The target is an F5/8 type C domain-containing protein from Bacillales.

Target sequence: MNSSGNGAGPVTGVTVKNITVRDIGESYAKIEGQEGALITNLTFENVYMPGSTTPATTLQEMNFTDRAYYGGVTILPVQNPEPAPAPRTNLARLHPAVISSNDNAVDSAPLAFDGNLSTRAGTKRAVDPGWLQVDLGSMKTINEVHLYWDTAYGKSYQIQISGNGTDWTLVYTTDGKGGLEKITFNPVQTRYVRMYGTERATQYGYSLREFEVYGP

Starting binder sequence: GYPVGENTLILEFFFVAEAETPDGEEKDVDVELIIIIDLKKKQVQIIERTNENLDPDINVEVTVN

The two are predicted to dock like this:
Amino acid sequence: MNSSGNGAGPVTGVTVKNITVRDIGESYAKIEGQEGALITNLTFENVYMPGSTTPATTLQEMNFTDRAYYGGVTILPVQNPEPAPAPRTNLARLHPAVISSNDNAVDSAPLAFDGNLSTRAGTKRAVDPGWLQVDLGSMKTINEVHLYWDTAYGKSYQIQISGNGTDWTLVYTTDGKGGLEKITFNPVQTRYVRMYGTERATQYGYSLREFEVYGP
Amino acid sequence: GYPVGENTLILEFFFVAEAETPDGEEKDVDVELIIIIDLKKKQVQIIERTNENLDPDINVEVTVN
Repeated sequence: MNSSGNGAGPVTGVTVKNITVRDIGESYAKIEGQEGALITNLTFENVYMPGSTTPATTLQEMNFTDRAYYGGVTILPVQNPEPAPAPRTNLARLHPAVISSNDNAVDSAPLAFDGNLSTRAGTKRAVDPGWLQVDLGSMKTINEVHLYWDTAYGKSYQIQISGNGTDWTLVYTTDGKGGLEKITFNPVQTRYVRMYGTERATQYGYSLREFEVYGP
Repeated sequence: GYPVGENTLILEFFFVAEAETPDGEEKDVDVELIIIIDLKKKQVQIIERTNENLDPDINVEVTVN
């Protein structure tokens, strides 16, 4: 069984939409495909660039460099407005948490789940791996986590899930850069979620001001 | 890095967006938005990074058909 939520069969198209850009960043945007396996039905829709009240019409307007292997691109410059999505509930807020190590009572596990960006949970310095987990209270469908890192962030970490708190499954691995990091993945069923740090970015531990969990 | 395979499409955006501070003021934040699509599994992963602990509330939607 494939893990895709879109069923079996070949990809017939990819649509990316609803991006509003306030200003151009310091780097060019990038499309990176595979030589010999070109995607031909990539659609951009409702992408607004700085100073424009209409959607972008070209890849160059969206600050892309034309440097990757890709085929036909369709840009839909005129779209009906879509309603704002409904607010989602943070499934992890005020739920029981466990941290892999912490010999400082001030940076305890619950402080990453209290809704206060001025508090933090932190693992012991100089120790890898380090992790912080939360019990969502029951099986939930989730597809997104938000990590508000303190200065002691994870240079490399995983998002893992578990139905029982002891047998963990990898959902995603990424390099971290600190700050606010949001990771969206195909929906999964789980009761427990953890950030599993594999390489600290600093001499300290893994320190999170907030760890939020969302469903579709 | 993030996983890259033979059937992977990666879209990366680097831009500035507006976020609201706790006291209600507007602040610009740098955003890195990475969309990783596994074309065989029809799986989409999105990584959004903001250089500060302020949420620009970016509302991107990706569909694979």

Binding was never measured; all structures and outcomes described here are computational predictions.

## Trial 1: E6Y and E48F

The model said that E6Y with E48F greatly weakened the interface relative to the parent, meaning the best design so far. The variant had no reliable bound pose. Binder Glu6, in a loop, had made no lasting target contact, whereas Glu48, in the third strand, had formed backbone hydrogen bonds and a salt bridge with target Lys182. Phenylalanine cannot pair with that charge, making E48F the likelier cause, although the mutations were not separated.

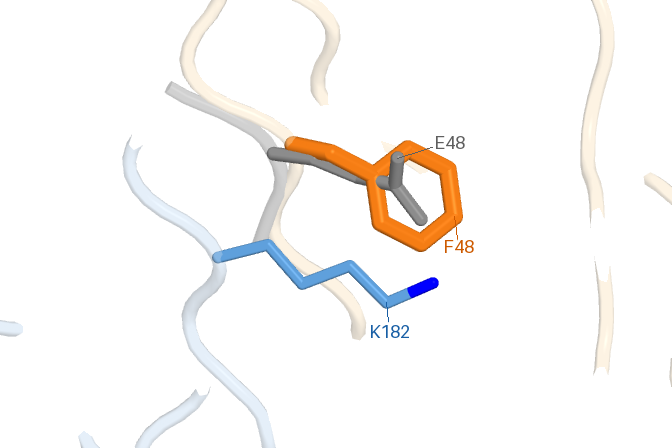
E48F beside target Lys182, with the old side chain gray, the new one orange and target residues blue. These views use one predicted model apiece and draw its polar contacts as dashes; the text counts only contacts that most of the models share.

## Trial 2: Q45L and N59D

Predicted affinity with Q45L and N59D was severely compromised, and no convincing complex emerged. In the parent, binder Gln45 lay against target Tyr172, and the binder's loop residue Asn59 against target Pro85. Aspartate keeps the size of asparagine but adds a charge, which may have been costly next to a proline ring. The old contacts alone could not assign the blame.

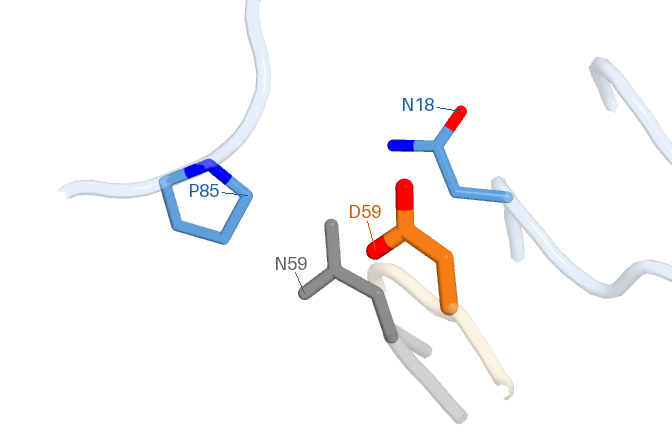
N59D with target Asn18 and Pro85.

## Trial 3: Q45L and N53L

What happened to predicted binding with Q45L and N53L was a steep fall, leaving the binder's placement uncertain. Binder Asn53 had nestled against target Tyr148 and Gly179 and hydrogen-bonded to the backbone of target Trp149 and Leu180. Leucine is similar in size, but its side chain makes no hydrogen bonds, so it plausibly left this loop unanchored. Q45L, shared with the previous trial, also remained a suspect.

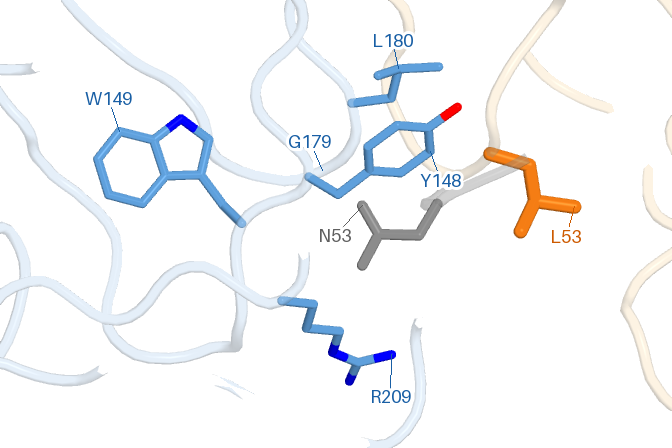
N53L among target Tyr148, Trp149, Gly179 and Leu180.

## Trial 4: E6D and E32F

Following E6D and E32F, the target was expected to be bound far worse than by the parent. No dependable pose was found. E6D merely shortened a binder side chain with no regular target partner, while E32F removed the acid through which the binder's second strand paired with target Lys177. Losing that salt bridge seemed the simpler explanation, though both changes tried at position 6 came in pairs that fared badly.

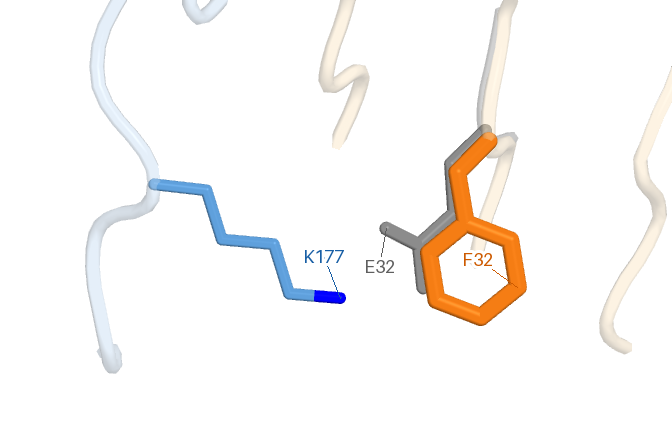
E32F beside target Lys177.

## Trial 5: Q45L and D57G

According to the prediction, the variant with Q45L and D57G bound better than the parent, and it became the new parent. Binder Leu45 rested on target Tyr172 as glutamine had, offering the ring a more hydrophobic partner. Neither aspartate nor glycine at binder position 57 held a target contact, but glycine may have eased the shape of the loop.

The first strand also shifted: binder Phe14 exchanged its backbone pairing with target Gly25 and its packing on Ser27 for both kinds of contact with Tyr28. Neither mutation could be credited alone. Still, Q45L was evidently tolerable here, which shifted suspicion for trials 2 and 3 toward N59D and N53L.

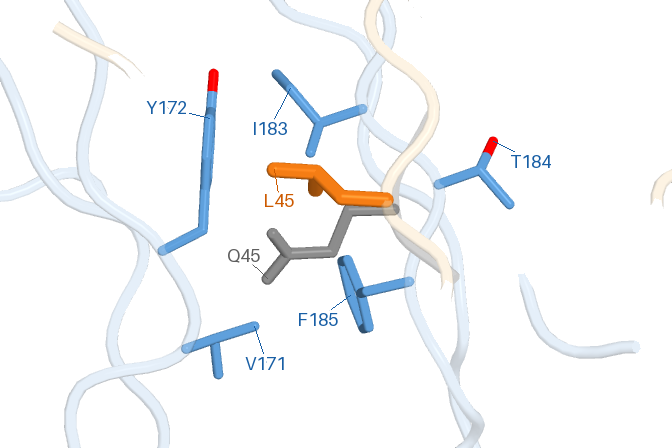
Q45L with target Tyr172, Ile183, Thr184 and Phe185.

## Trial 6: L33K and Q43L

The model indicated that L33K with Q43L weakened the interface drastically, with no trustworthy pose remaining. Binder Leu33, in the second strand, had only grazed target Ile19, and binder Gln43 had leaned on target Asn186. Lysine brought charge to a hydrophobic position and may have disturbed the binder's own packing, while Leu43 offered a poorer match for a polar neighbour. Either could have been responsible.

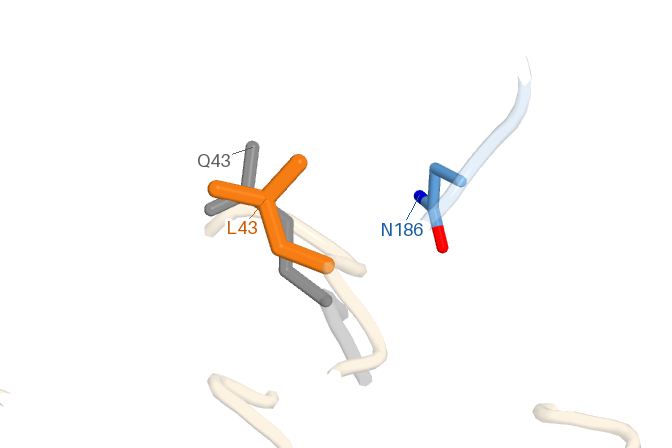
Q43L beside target Asn186.

## Trial 7: T8E and E48A

For T8E with E48A, computed affinity was badly compromised, and the binder found no settled position. Binder Thr8 had lightly brushed target Glu32, Gly33 and Gln34, so a glutamate there risked repulsion from the target's acid. Alanine at binder position 48 could not form the salt bridge with target Lys182. Since both bulky and small replacements had now accompanied large losses, the missing charge was a plausible common cause.

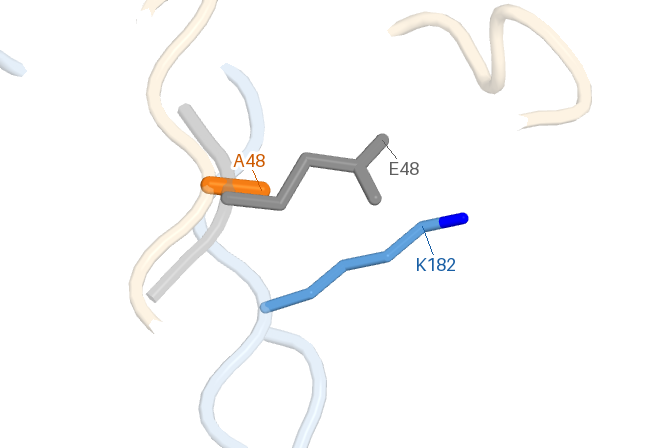
E48A beside target Lys182.

## Trial 8: V16P and E52R

With V16P and E52R, predicted binding went down sharply, and no credible pose was obtained. Binder Val16, in the first strand, had touched target Gly25. Proline lacks a backbone NH and fits poorly into strands, so it may have distorted this one. Binder Glu52 had paired with target Leu180 through its backbone, which arginine could in principle also do, but the charge reversal might have mattered near the target's lysines.

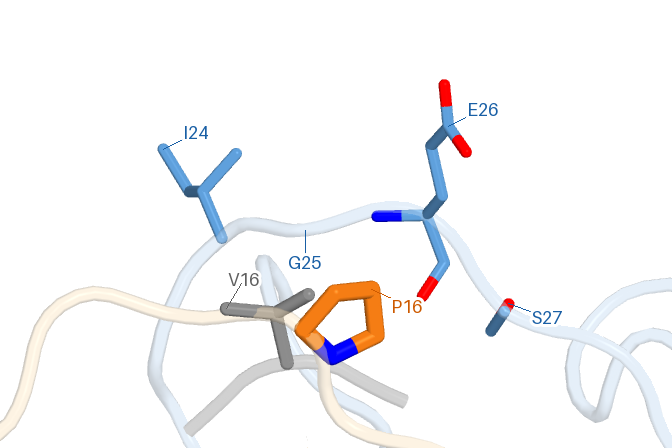
V16P alongside target Ile24, Gly25, Glu26 and Ser27.

## Trial 9: A17V and K42H

After A17V and K42H, the target was predicted to be held much more weakly than by the parent. The complex could not be modelled with confidence. Binder Ala17 had no persistent target contact, but binder Lys42 had stretched along target Pro10 and Val11 and hydrogen-bonded to the backbone of Gly9 and Pro10. Histidine, shorter and mostly uncharged, probably could not reproduce this, although an effect of Val17 on the fold was not excluded.

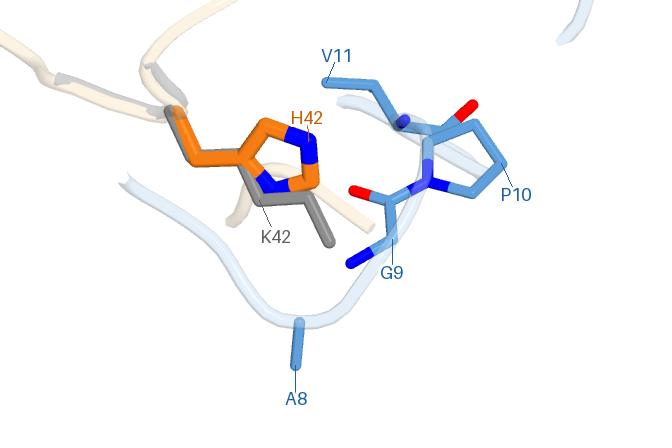
K42H near target Ala8, Gly9, Pro10 and Val11.

## Trial 10: P3A and I10V

In the prediction, the variant carrying P3A and I10V bound about as well as the parent, which was retained. Binder Val10 kept the backbone hydrogen bonding that isoleucine had made with target Glu32. Both residues are beta-branched and suit strands, so the missing methyl group apparently mattered little. Binder position 3 stayed at the margin, with proline skimming target Thr173 and alanine skimming Tyr172.

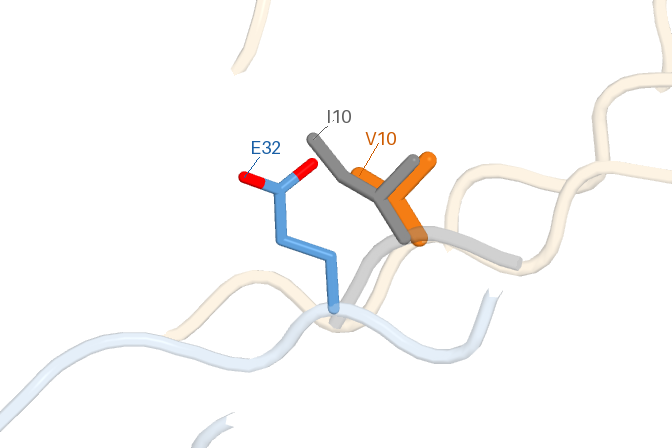
I10V beside target Glu32.

## Trial 11: L11I and T50V

The model said that L11I with T50V strengthened the interface, and this variant took over as the parent. Binder Leu11 had contacted target Ile31, Leu42 and Phe44; isoleucine gave up Ile31 and reached Phe64 within the same hydrophobic patch. Binder Val50 kept threonine's backbone pairing with target Leu180 and also packed against that residue, as might be expected when a methyl replaces a hydroxyl beside a leucine.

Elsewhere, binder Ile46 lost its packing against target Thr184. A better hydrophobic fit at either mutated site, or both, may have outweighed that loss.

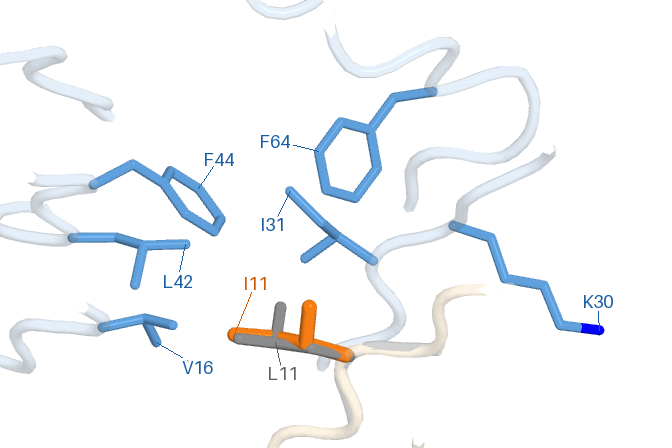
L11I among target Ile31, Leu42, Phe44 and Phe64.

## Trial 12: L45Q and E48D

Modelled affinity for L45Q with E48D was heavily compromised, and the binding arrangement became uncertain. Binder Leu45 had by now been lying against both Tyr172 and Phe185 of the target, an aromatic setting less suited to glutamine. Yet the starting design had held its pose with Gln45, which cast suspicion on E48D. Aspartate keeps the charge but is shorter and less comfortable in strands, suggesting that the pairing with target Lys182 needed more than charge alone.

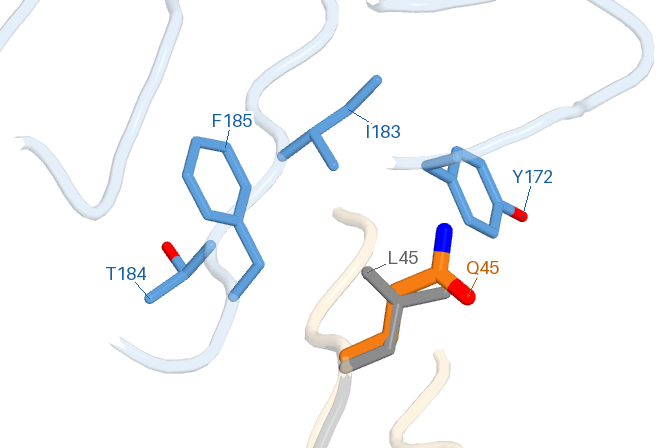
L45Q with target Tyr172, Ile183, Thr184 and Phe185.

## Trial 13: P3I and T63L

What P3I and T63L did to predicted binding was to lower it steeply, leaving no well-defined pose. Binder Pro3 had sat against target Tyr172, and binder Thr63, in the fourth strand, had made backbone hydrogen bonds with target Thr15. Both replacements could in principle have kept those interactions, so the contacts did not explain the result. Losing threonine's strong preference for strands was one possibility.

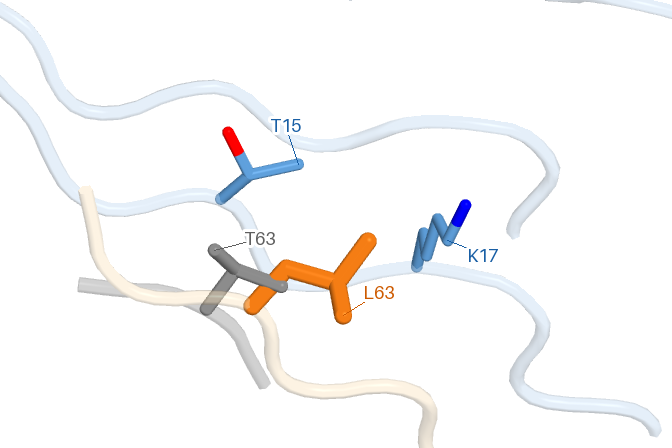
T63L near target Thr15 and Lys17.

## Trial 14: N53L and D55Y

Following N53L and D55Y, the target was expected to be bound much less well than by the parent. Binder Leu53 lost asparagine's hydrogen bonds to the target backbone and its packing on Tyr148 and Gly179, making only glancing contact with target Arg209. Binder Tyr55 lost aspartate's salt bridge with target Lys182 and scarcely reached Leu180.

The effect spread: binder Val50 no longer packed against target Leu180, and binder Glu52 lost its backbone pairing with it. Together with trial 3, this suggested that polar side chains held the loop against the target.

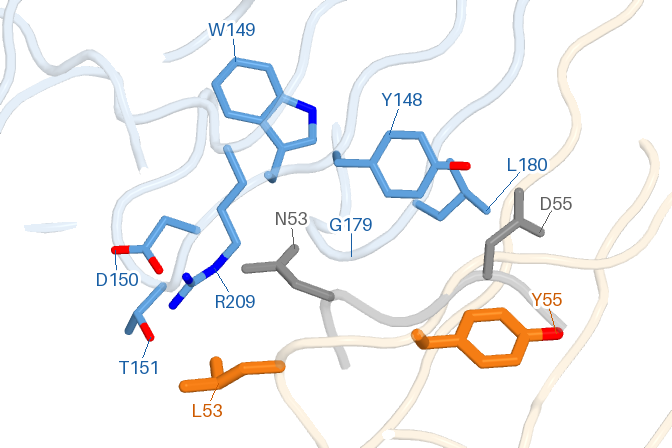
N53L and D55Y with target Tyr148, Trp149, Gly179, Leu180 and Arg209.

## Trial 15: R49Y and V50M

According to the prediction, the variant with R49Y and V50M bound far worse than the parent, and it lacked a reliable pose. Binder Arg49 had formed a salt bridge with target Glu181, hydrogen-bonded to Thr174 and the backbone of Asp175, and lain along Lys177 despite their like charges. Tyrosine could hardly replace that network. Methionine at binder position 50 also gave up valine's compact, branched shape beside target Leu180.

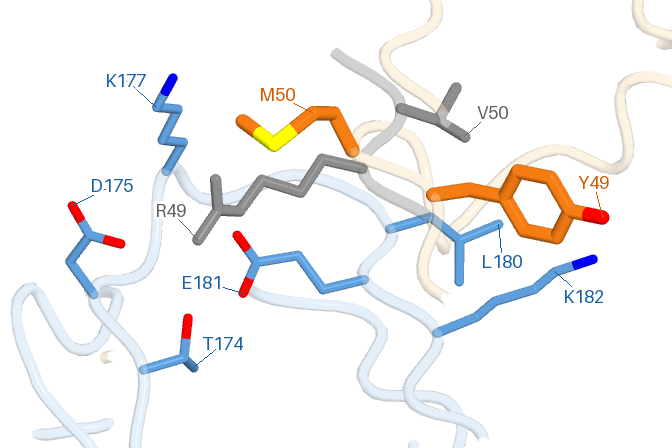
R49Y and V50M with target Thr174, Asp175, Lys177, Leu180 and Glu181.

## Trial 16: V31A and V50S

The model reported that V31A with V50S weakened the interface severely, yielding no convincing pose. Binder Val31 had no stable target contact, so alanine may have acted by loosening the binder's second strand. Serine at binder position 50 offered little to pack against target Leu180. Threonine and valine had both supported a pose there, while variants with methionine or serine had not, hinting that beta-branching mattered, though neither was tested alone.

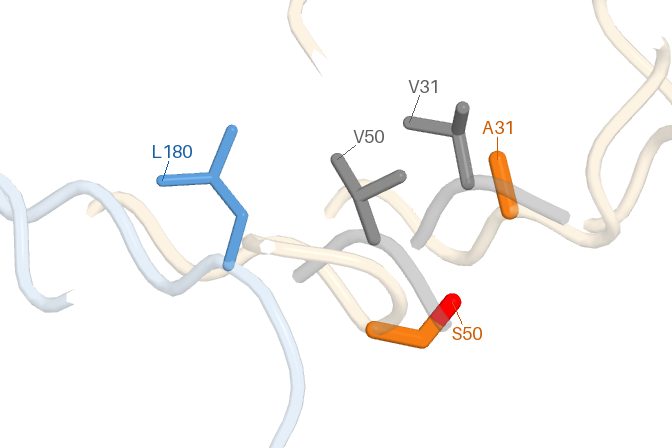
V50S and V31A, shown with target Leu180.

## The final design

The best design came from trial 11 and carried L11I, Q45L, T50V and D57G. It was predicted to bind far better than the starting design, with a confidently modelled interface.

Final binder sequence: GYPVGENTLIIEFFFVAEAETPDGEEKDVDVELIIIIDLKKKQVLIIERVNENLDPGINVEVTVN

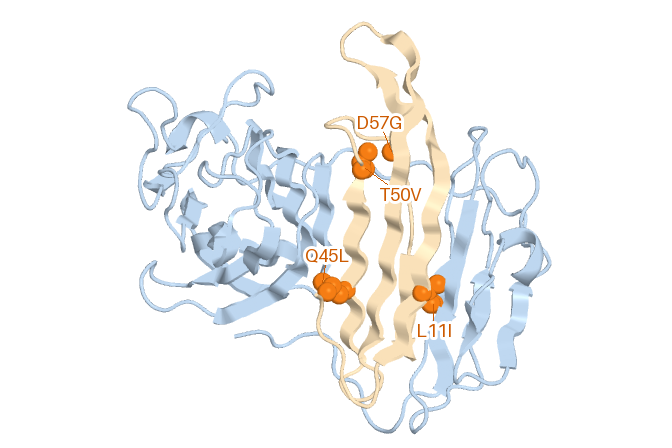
The final complex, with the target pale blue, the binder pale orange and side chains that differ from the start as orange spheres.

## What this target wants

The predictions favored a binder whose first, third and fourth strands paired with the target's backbone, with hydrophobic side chains filling in alongside. Binder Ile11 suited target Leu42, Phe44 and Phe64; Leu45 suited Tyr172 and Phe185; and Val50 suited Leu180. Binder Phe13 and Phe15 added packing on target Ile19 and Val21 but were never varied.

They also favored keeping specific polar partners: binder Glu48 and Asp55 for target Lys182, Arg49 for Glu181, Glu32 for Lys177, Asn53 for the backbone of Trp149 and Leu180, and Lys42 for the backbone around Gly9. Because mutations came in pairs, each of these preferences remained an inference.

Modest changes at binder positions 3 and 10 were tolerated together. The predictions argued against replacing the polar anchors with hydrophobic residues, shortening Glu48, putting proline into the first strand, or giving up beta-branching at position 50.